# Nanobody mutations at the surface of a bacterial PAS domain

The site on this bacterial PAS domain-containing protein poses a mixed chemical problem: charged and polar groups lie among nonpolar side chains, so a binder must cover hydrocarbon without depriving its neighbours of hydrogen bonds. All structures and binding effects described here come from computation rather than experiment.

Target sequence: MLQQEVEVILMRQLASYLAMPIFVVDPSGNLLFYNEPAEALLGRPFDEAGEMPMAEWAIAFSPSDEEDRPLPPEALPLVNALRRRRPAHRTIRITGLDGISRRIETMAFPLVGQGGRLLGVAAIFWDLDSR

Starting nanobody sequence: DVQLVESGGGLVQAGGSLRLSCAASGFTISDYVMYWGRQAPGKGREWVSGINPKTGNTMYASSVKGRFTISRDNAKNTLYLQMNNLKPEDTALYYCAKRNYRKGATNYWGQGTQVTVSS

The two are predicted to dock like this:
């Protein structure tokens, strides 16, 4: 990763101020960052987890449906938003890097730059079991 | 203390099979996300397959899905990659890796085992 678009840099800055968990990927699905509230659900600070390709975070966080059946990447809101370039949402389960399974609601939306260029996707999510 | 030692590579004709092994020491593989990667001459490292220690879920690169199978034997602290229907494009140095999730730390990689697929 040599250079990021200004739109992604601003999203990263905004996410650092928000109280809701946020997870951002580039157009290839590589994890660029997740914010401090997301660390509680993903089980590790981003400074420790680091950037990772889609295949790695898809296996590391092991998303499943509410019956614990594994979900393929194309069923994930984040990947759906990448491919369709439209918002997507779904209730899924994830297993954090702390080994804890959590039921989350996820809403993903594309980050679009000048000329309609896809810059990545941001996902906002929250824990449904904490209610 | 962490060591990853790959074996099982070699020369094989297209359509053939190989089973790679990765013997791990200095940590327990069932505690970490483990994966296989490969590096073809003149190319960067390519992620091939991974396994989640907690859920047991596996993932494969699209180029190998349906042909390769990752597995592990926790009693032997060993990760495996069964490679079937090999193609010349699979020619590469194959290595296993433990993902290090600490800031500033590097991933641990084995030295790799060479797989060469002849047509």

Numbering is sequential along each chain and follows no antibody scheme. Initially, the nanobody's CDR2 lies against target Ile59, Ala60 and Ser62, while CDR3 reaches target Glu48, Ala49 and Glu56. Each candidate is made from, and compared with, the best design so far, called the incumbent. Mutations always refer to the binder.

## N57R/M59A

Predicted affinity after N57R/M59A stands about level with that of the incumbent, which is retained. In CDR2, Arg57 adds hydrogen bonds to the backbone of target Ser62 and Pro63, while Ala59 gives up methionine's contacts with target Ala58 and Pro73. Gain and loss may cancel.

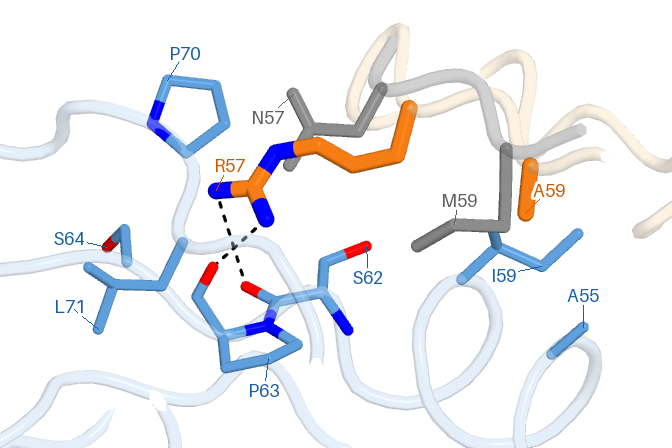
N57R/M59A near target Ile59, Ser62, Pro63 and Pro70, with old side chains gray, new ones orange and target residues blue. Dashes in these pictures mark polar contacts in a single prediction; the discussion ignores those that don't recur across predictions.

## I51Q/T55S

Predicted affinity for the I51Q/T55S variant goes down sharply, and no reliable binding mode emerges. In the incumbent's CDR2, Ile51 only grazes target Ile59, whereas Thr55 hydrogen-bonds to target Ser62 and rests against Thr95. Either added polarity at 51 or the missing methyl at 55 could be responsible.

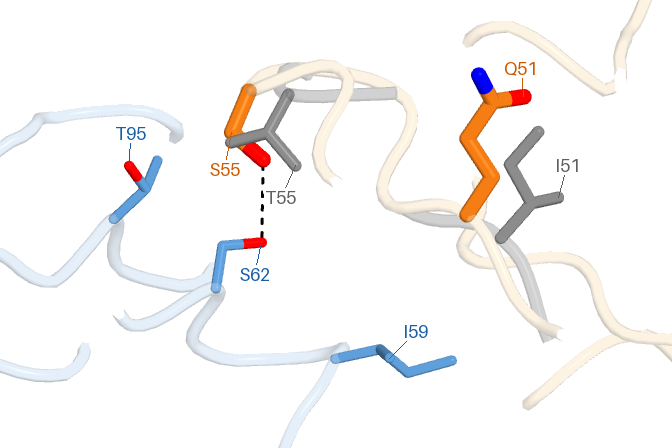
I51Q/T55S with target Ile59, Ser62 and Thr95.

## R102G

For R102G, the computed call is better, and this candidate becomes the incumbent. Arg102 in CDR3 scarcely meets target Glu48 despite their opposite charges; Gly102 forms a main-chain hydrogen bond with that residue's backbone. Binder Tyr101 also gains contact with target Arg44. Glycine's flexibility plausibly lets the loop settle closer.

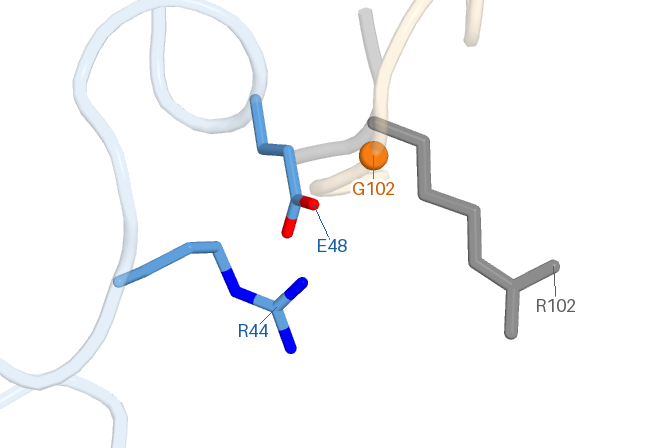
R102G beside target Arg44 and Glu48.

## Y35H

Modelled affinity after Y35H roughly matches the incumbent's. Histidine in CDR1 lies against target Glu56, which tyrosine only brushes, and binder Asn107 gains a hydrogen bond to the same glutamate. These additions bring no evident benefit, and Tyr35 stays.

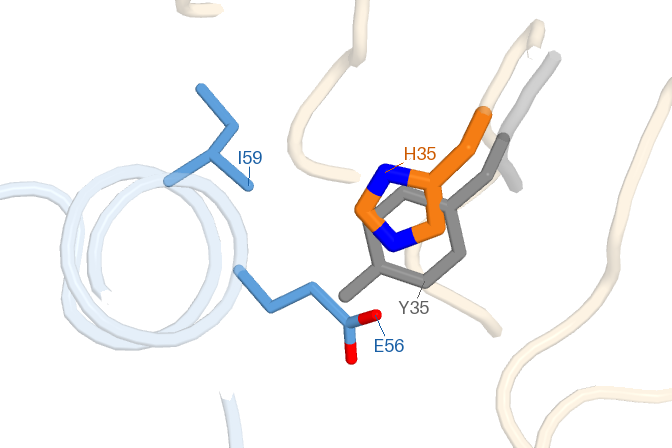
Y35H with target Glu56 and Ile59.

## R99K/Y101F

Predicted affinity for the R99K/Y101F variant goes up, and both CDR3 mutations are carried forward. Lys99 keeps the salt bridge to target Glu56 and packs against it, but lacks arginine's hydrogen bond to the target Ala49 backbone. Phe101 retains tyrosine's contacts with target Arg44, Ala49 and Leu97. Removing the hydroxyl may ease burial of the ring, although neither mutation is tested alone.

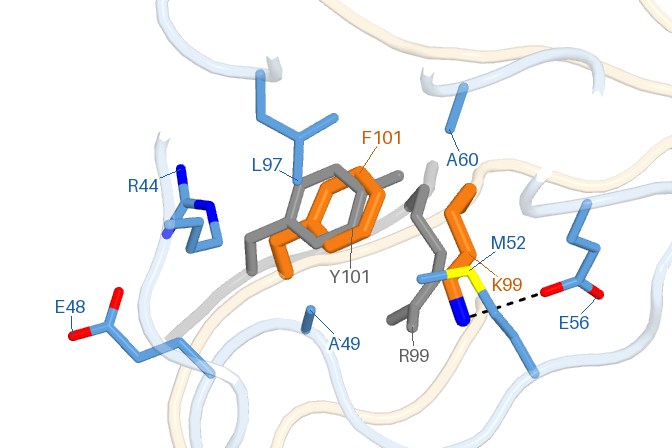
R99K/Y101F among target Arg44, Ala49, Glu56 and Leu97.

## V33I/F101Y

V33I/F101Y is predicted to bind worse and is set aside. Ile33 in CDR1 meets target Ala60 as valine does, Tyr101 keeps the ring's partners, and binder Asn52 gains a hydrogen bond to target Ser62. The contacts do not explain the decline; the restored hydroxyl is one possible cause.

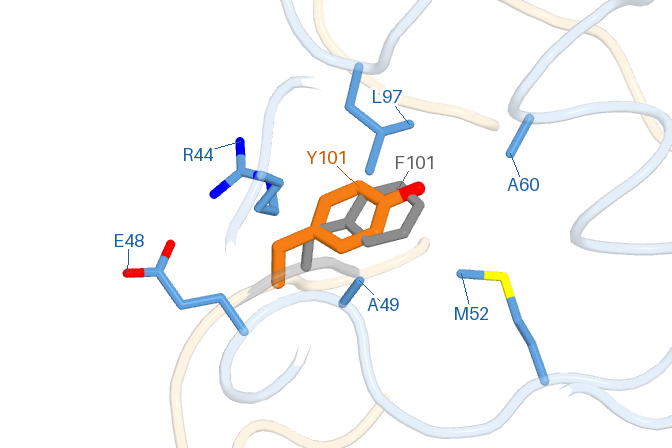
F101Y among target Arg44, Ala49 and Leu97.

## V33A

Computed affinity after V33A stands below that of the incumbent. Alanine loses valine's packing against target Ala60 and only skims Ile59, while binder Asn52 also loses its packing against that isoleucine. A lone methyl appears too small to fill this space.

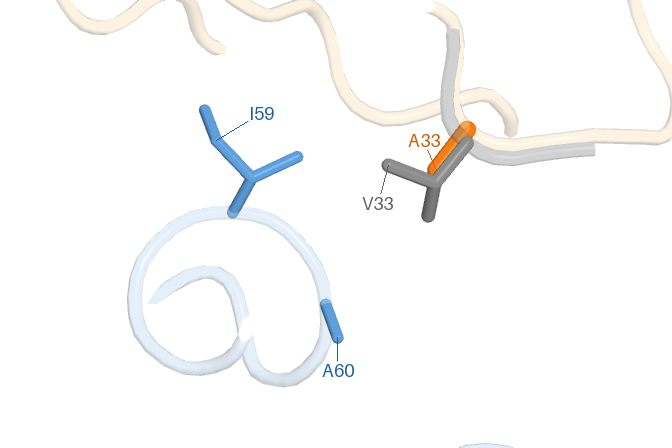
V33A beside target Ile59 and Ala60.

## N52T

Predicted affinity for the N52T variant falls steeply, and the complex cannot be modelled with confidence. The incumbent's Asn52, in CDR2, hydrogen-bonds to the backbone of target Ile59 and Ala60. Threonine, shorter and branched, probably cannot reproduce the amide's geometry.

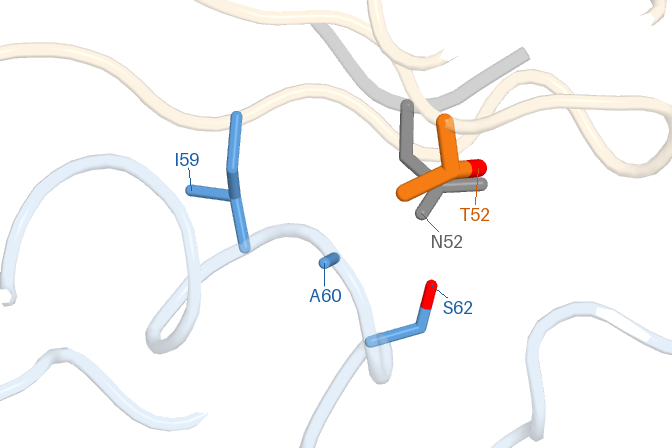
N52T with target Ile59, Ala60 and Ser62.

## I51V

For I51V, the prediction is no clear difference, so Ile51 remains. Both side chains make only marginal contact with target Ile59. This CDR2 position apparently tolerates a slightly smaller nonpolar residue.

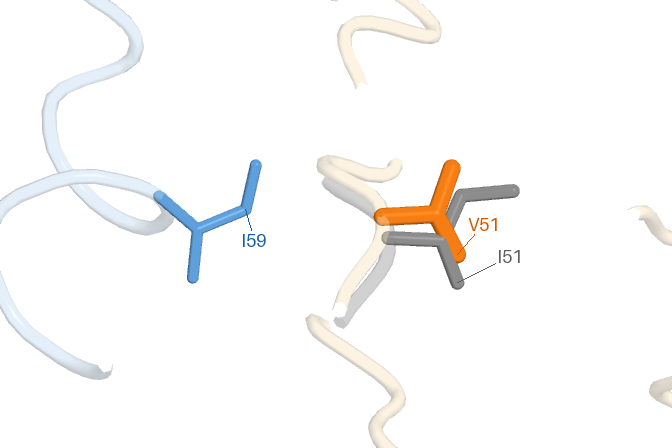
I51V near target Ile59.

## V33L

Expected affinity after V33L stands about level with that of the incumbent, which keeps Val33. Leucine preserves contact with target Ala60 and adds Ile59. Together with the alanine result, this suggests that valine already supplies enough bulk.

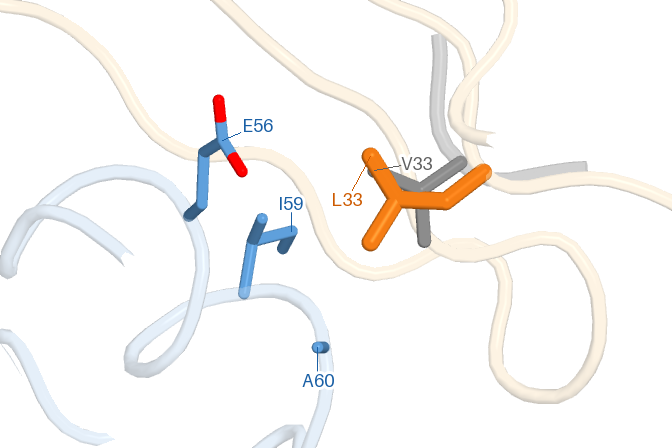
V33L with target Glu56, Ile59 and Ala60.

## G50V

Predicted affinity for the G50V variant drops greatly, leaving its placement on the target uncertain. Gly50, at the start of CDR2, makes only glancing contact with target Ile59. A branched side chain here may crowd that residue or distort the binder's loop.

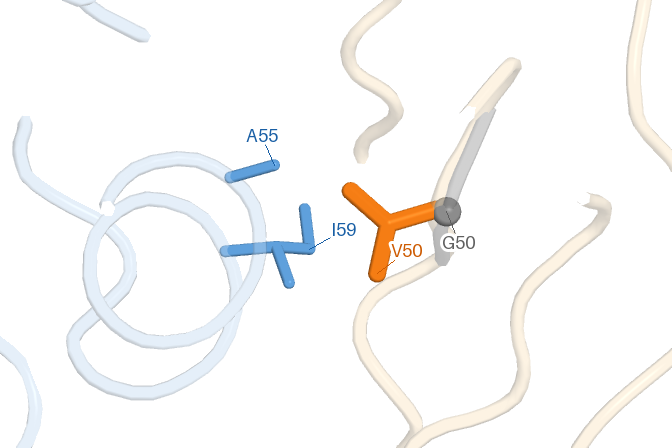
G50V laid onto the incumbent's pose, near target Ala55 and Ile59.

## Y35H/T58F

For Y35H/T58F, the computed call is far worse. His35 contacts target Glu56 as Tyr35 now does, and Phe58, like threonine, hardly reaches target Ile59. Elsewhere in CDR2, Asn52 trades its hydrogen bond to the target Ile59 backbone for one to Ser62, and binder Asn57 loses its bond to target Ser62 and its contact with Pro70. Because Y35H alone is neutral in an earlier background, T58F is the likelier cause.

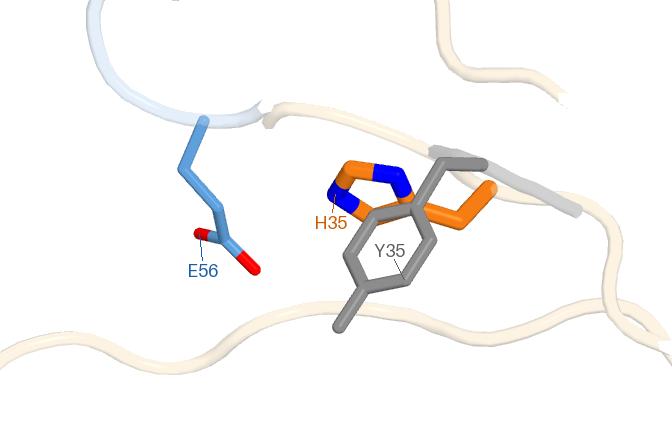
Y35H beside target Glu56.

## F101D

Modelled affinity after F101D stands far below the incumbent's, with no dependable structure for the complex. Binder Phe101 lies against target Arg44, Ala49 and Leu97. Aspartate removes the ring and would put a charge beside nonpolar groups, a cost that the nearby arginine apparently cannot repay.

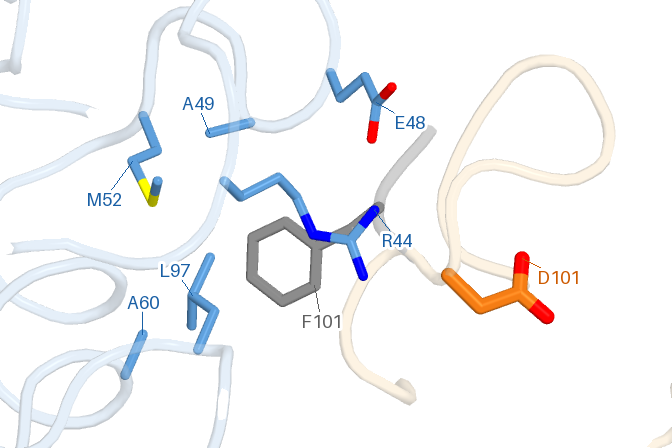
F101D laid onto the incumbent's pose, among target Arg44, Ala49, Met52 and Leu97.

## K54H

Predicted affinity for the K54H variant goes up, making it the incumbent. Lys54 in CDR2 merely brushes target Gly99, whereas histidine packs against both Thr95 and Gly99. Its flat ring may suit these strand residues better than a flexible, charged chain. In CDR3, Lys99 and Phe101 also gain contact with target Met52.

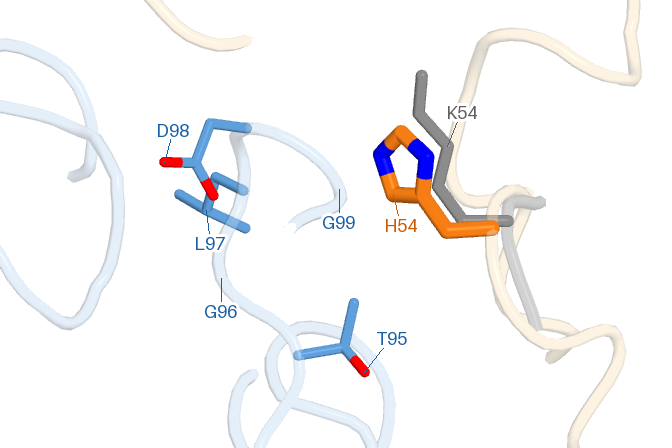
K54H beside the target segment from Thr95 to Gly99.

## F101Y/N107H

F101Y/N107H is predicted to bind worse and is not kept. His107 in CDR3 hydrogen-bonds to and packs against target Glu56, which asparagine scarcely reaches, but binder residues 99 and 101 both lose contact with target Met52. Tyrosine at 101 again accompanies a decline, though the paired mutation prevents firm attribution.

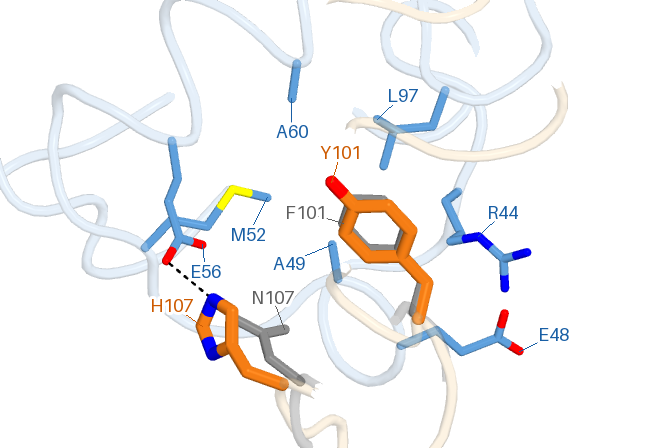
F101Y/N107H with target Arg44, Met52, Glu56 and Leu97.

## N57L

Computed affinity after N57L stands far below that of the incumbent. Leucine in CDR2 touches target Ser62 and Pro70, but lacks asparagine's hydrogen bond to the serine. Nonpolar contact seems a poor substitute for that bond.

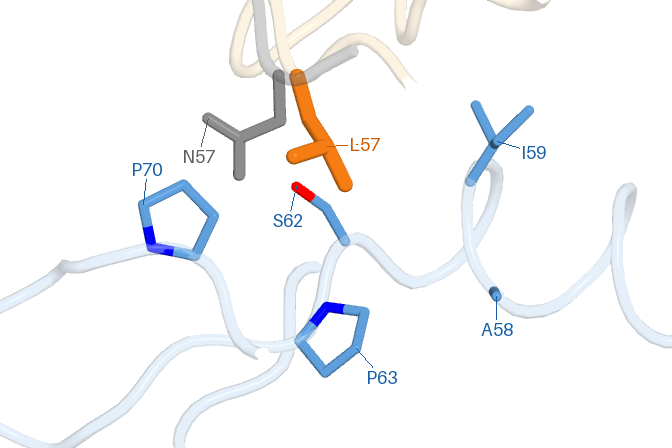
N57L near target Ile59, Ser62 and Pro70.

## N57S

Predicted affinity for the N57S variant goes down markedly, and no trustworthy pose is found. Serine is polar but may be too short to reach target Ser62 and Pro70 as asparagine does. Arginine, tolerated here alongside M59A, has both reach and hydrogen-bond donors.

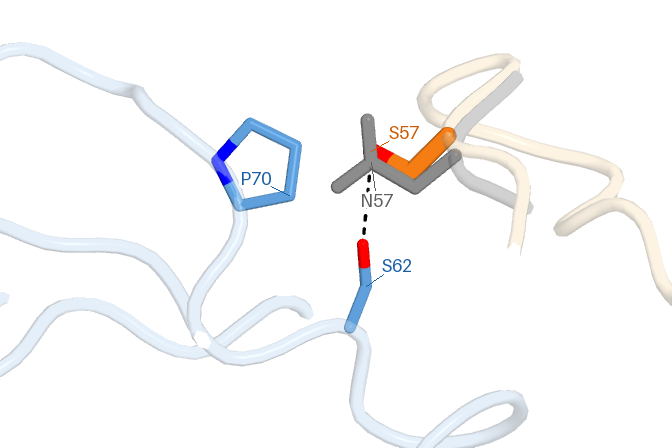
N57S with target Ser62 and Pro70.

## K103N

For K103N, the computed call is worse, and lysine stays. Lys103 in CDR3 forms a salt bridge with target Asp47; the shorter, neutral asparagine only grazes Asp47 and Glu48. Loss of the charge pair is the likely explanation.

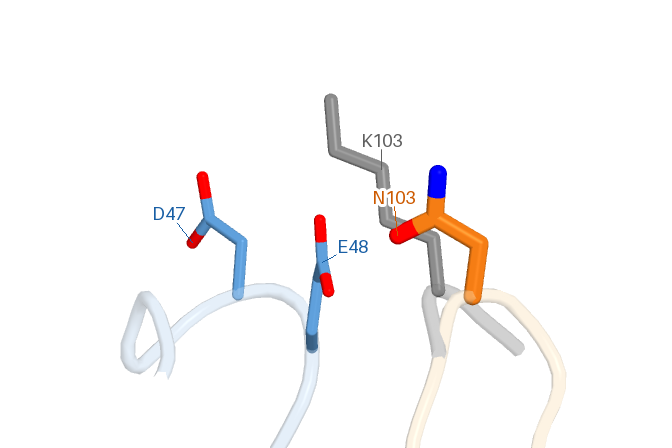
K103N beside target Asp47 and Glu48.

## K54H/R99K/Y101F/R102G and the needs of the site

The best design overall carries K54H/R99K/Y101F/R102G. It is predicted to bind far better than the starting nanobody, with moderate confidence in the modelled interface.

Final sequence: DVQLVESGGGLVQAGGSLRLSCAASGFTISDYVMYWGRQAPGKGREWVSGINPHTGNTMYASSVKGRFTISRDNAKNTLYLQMNNLKPEDTALYYCAKKNFGKGATNYWGQGTQVTVSS

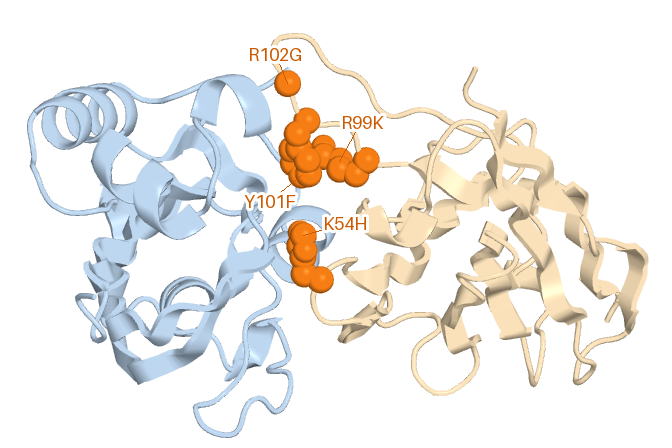
The whole final complex, with the target pale blue, the binder pale orange and side chains that differ from the start as orange spheres.

In CDR2, the predictions favor well-placed polar groups: Asn52 for the backbone of target Ile59 and Ala60, and Thr55 and Asn57 for target Ser62. Around them, they favor histidine at binder position 54, against target Thr95 and Gly99, and an aliphatic residue such as valine or leucine at binder position 33.

In CDR3, they favor an aromatic ring at 101, probably phenylalanine, against target Arg44, Ala49, Met52 and Leu97, followed by glycine for a backbone hydrogen bond to target Glu48. Positive side chains at binder positions 99 and 103 pair with target Glu56 and Asp47, respectively.

The predictions argue against bulk at binder position 50 and probably 58, against shortening the amides at 52 and 57, and against leucine at 57 or aspartate at 101. Extra contacts alone do not ensure higher predicted affinity; the favored designs keep the CDR2 hydrogen bonds and the CDR3 aromatic packing together.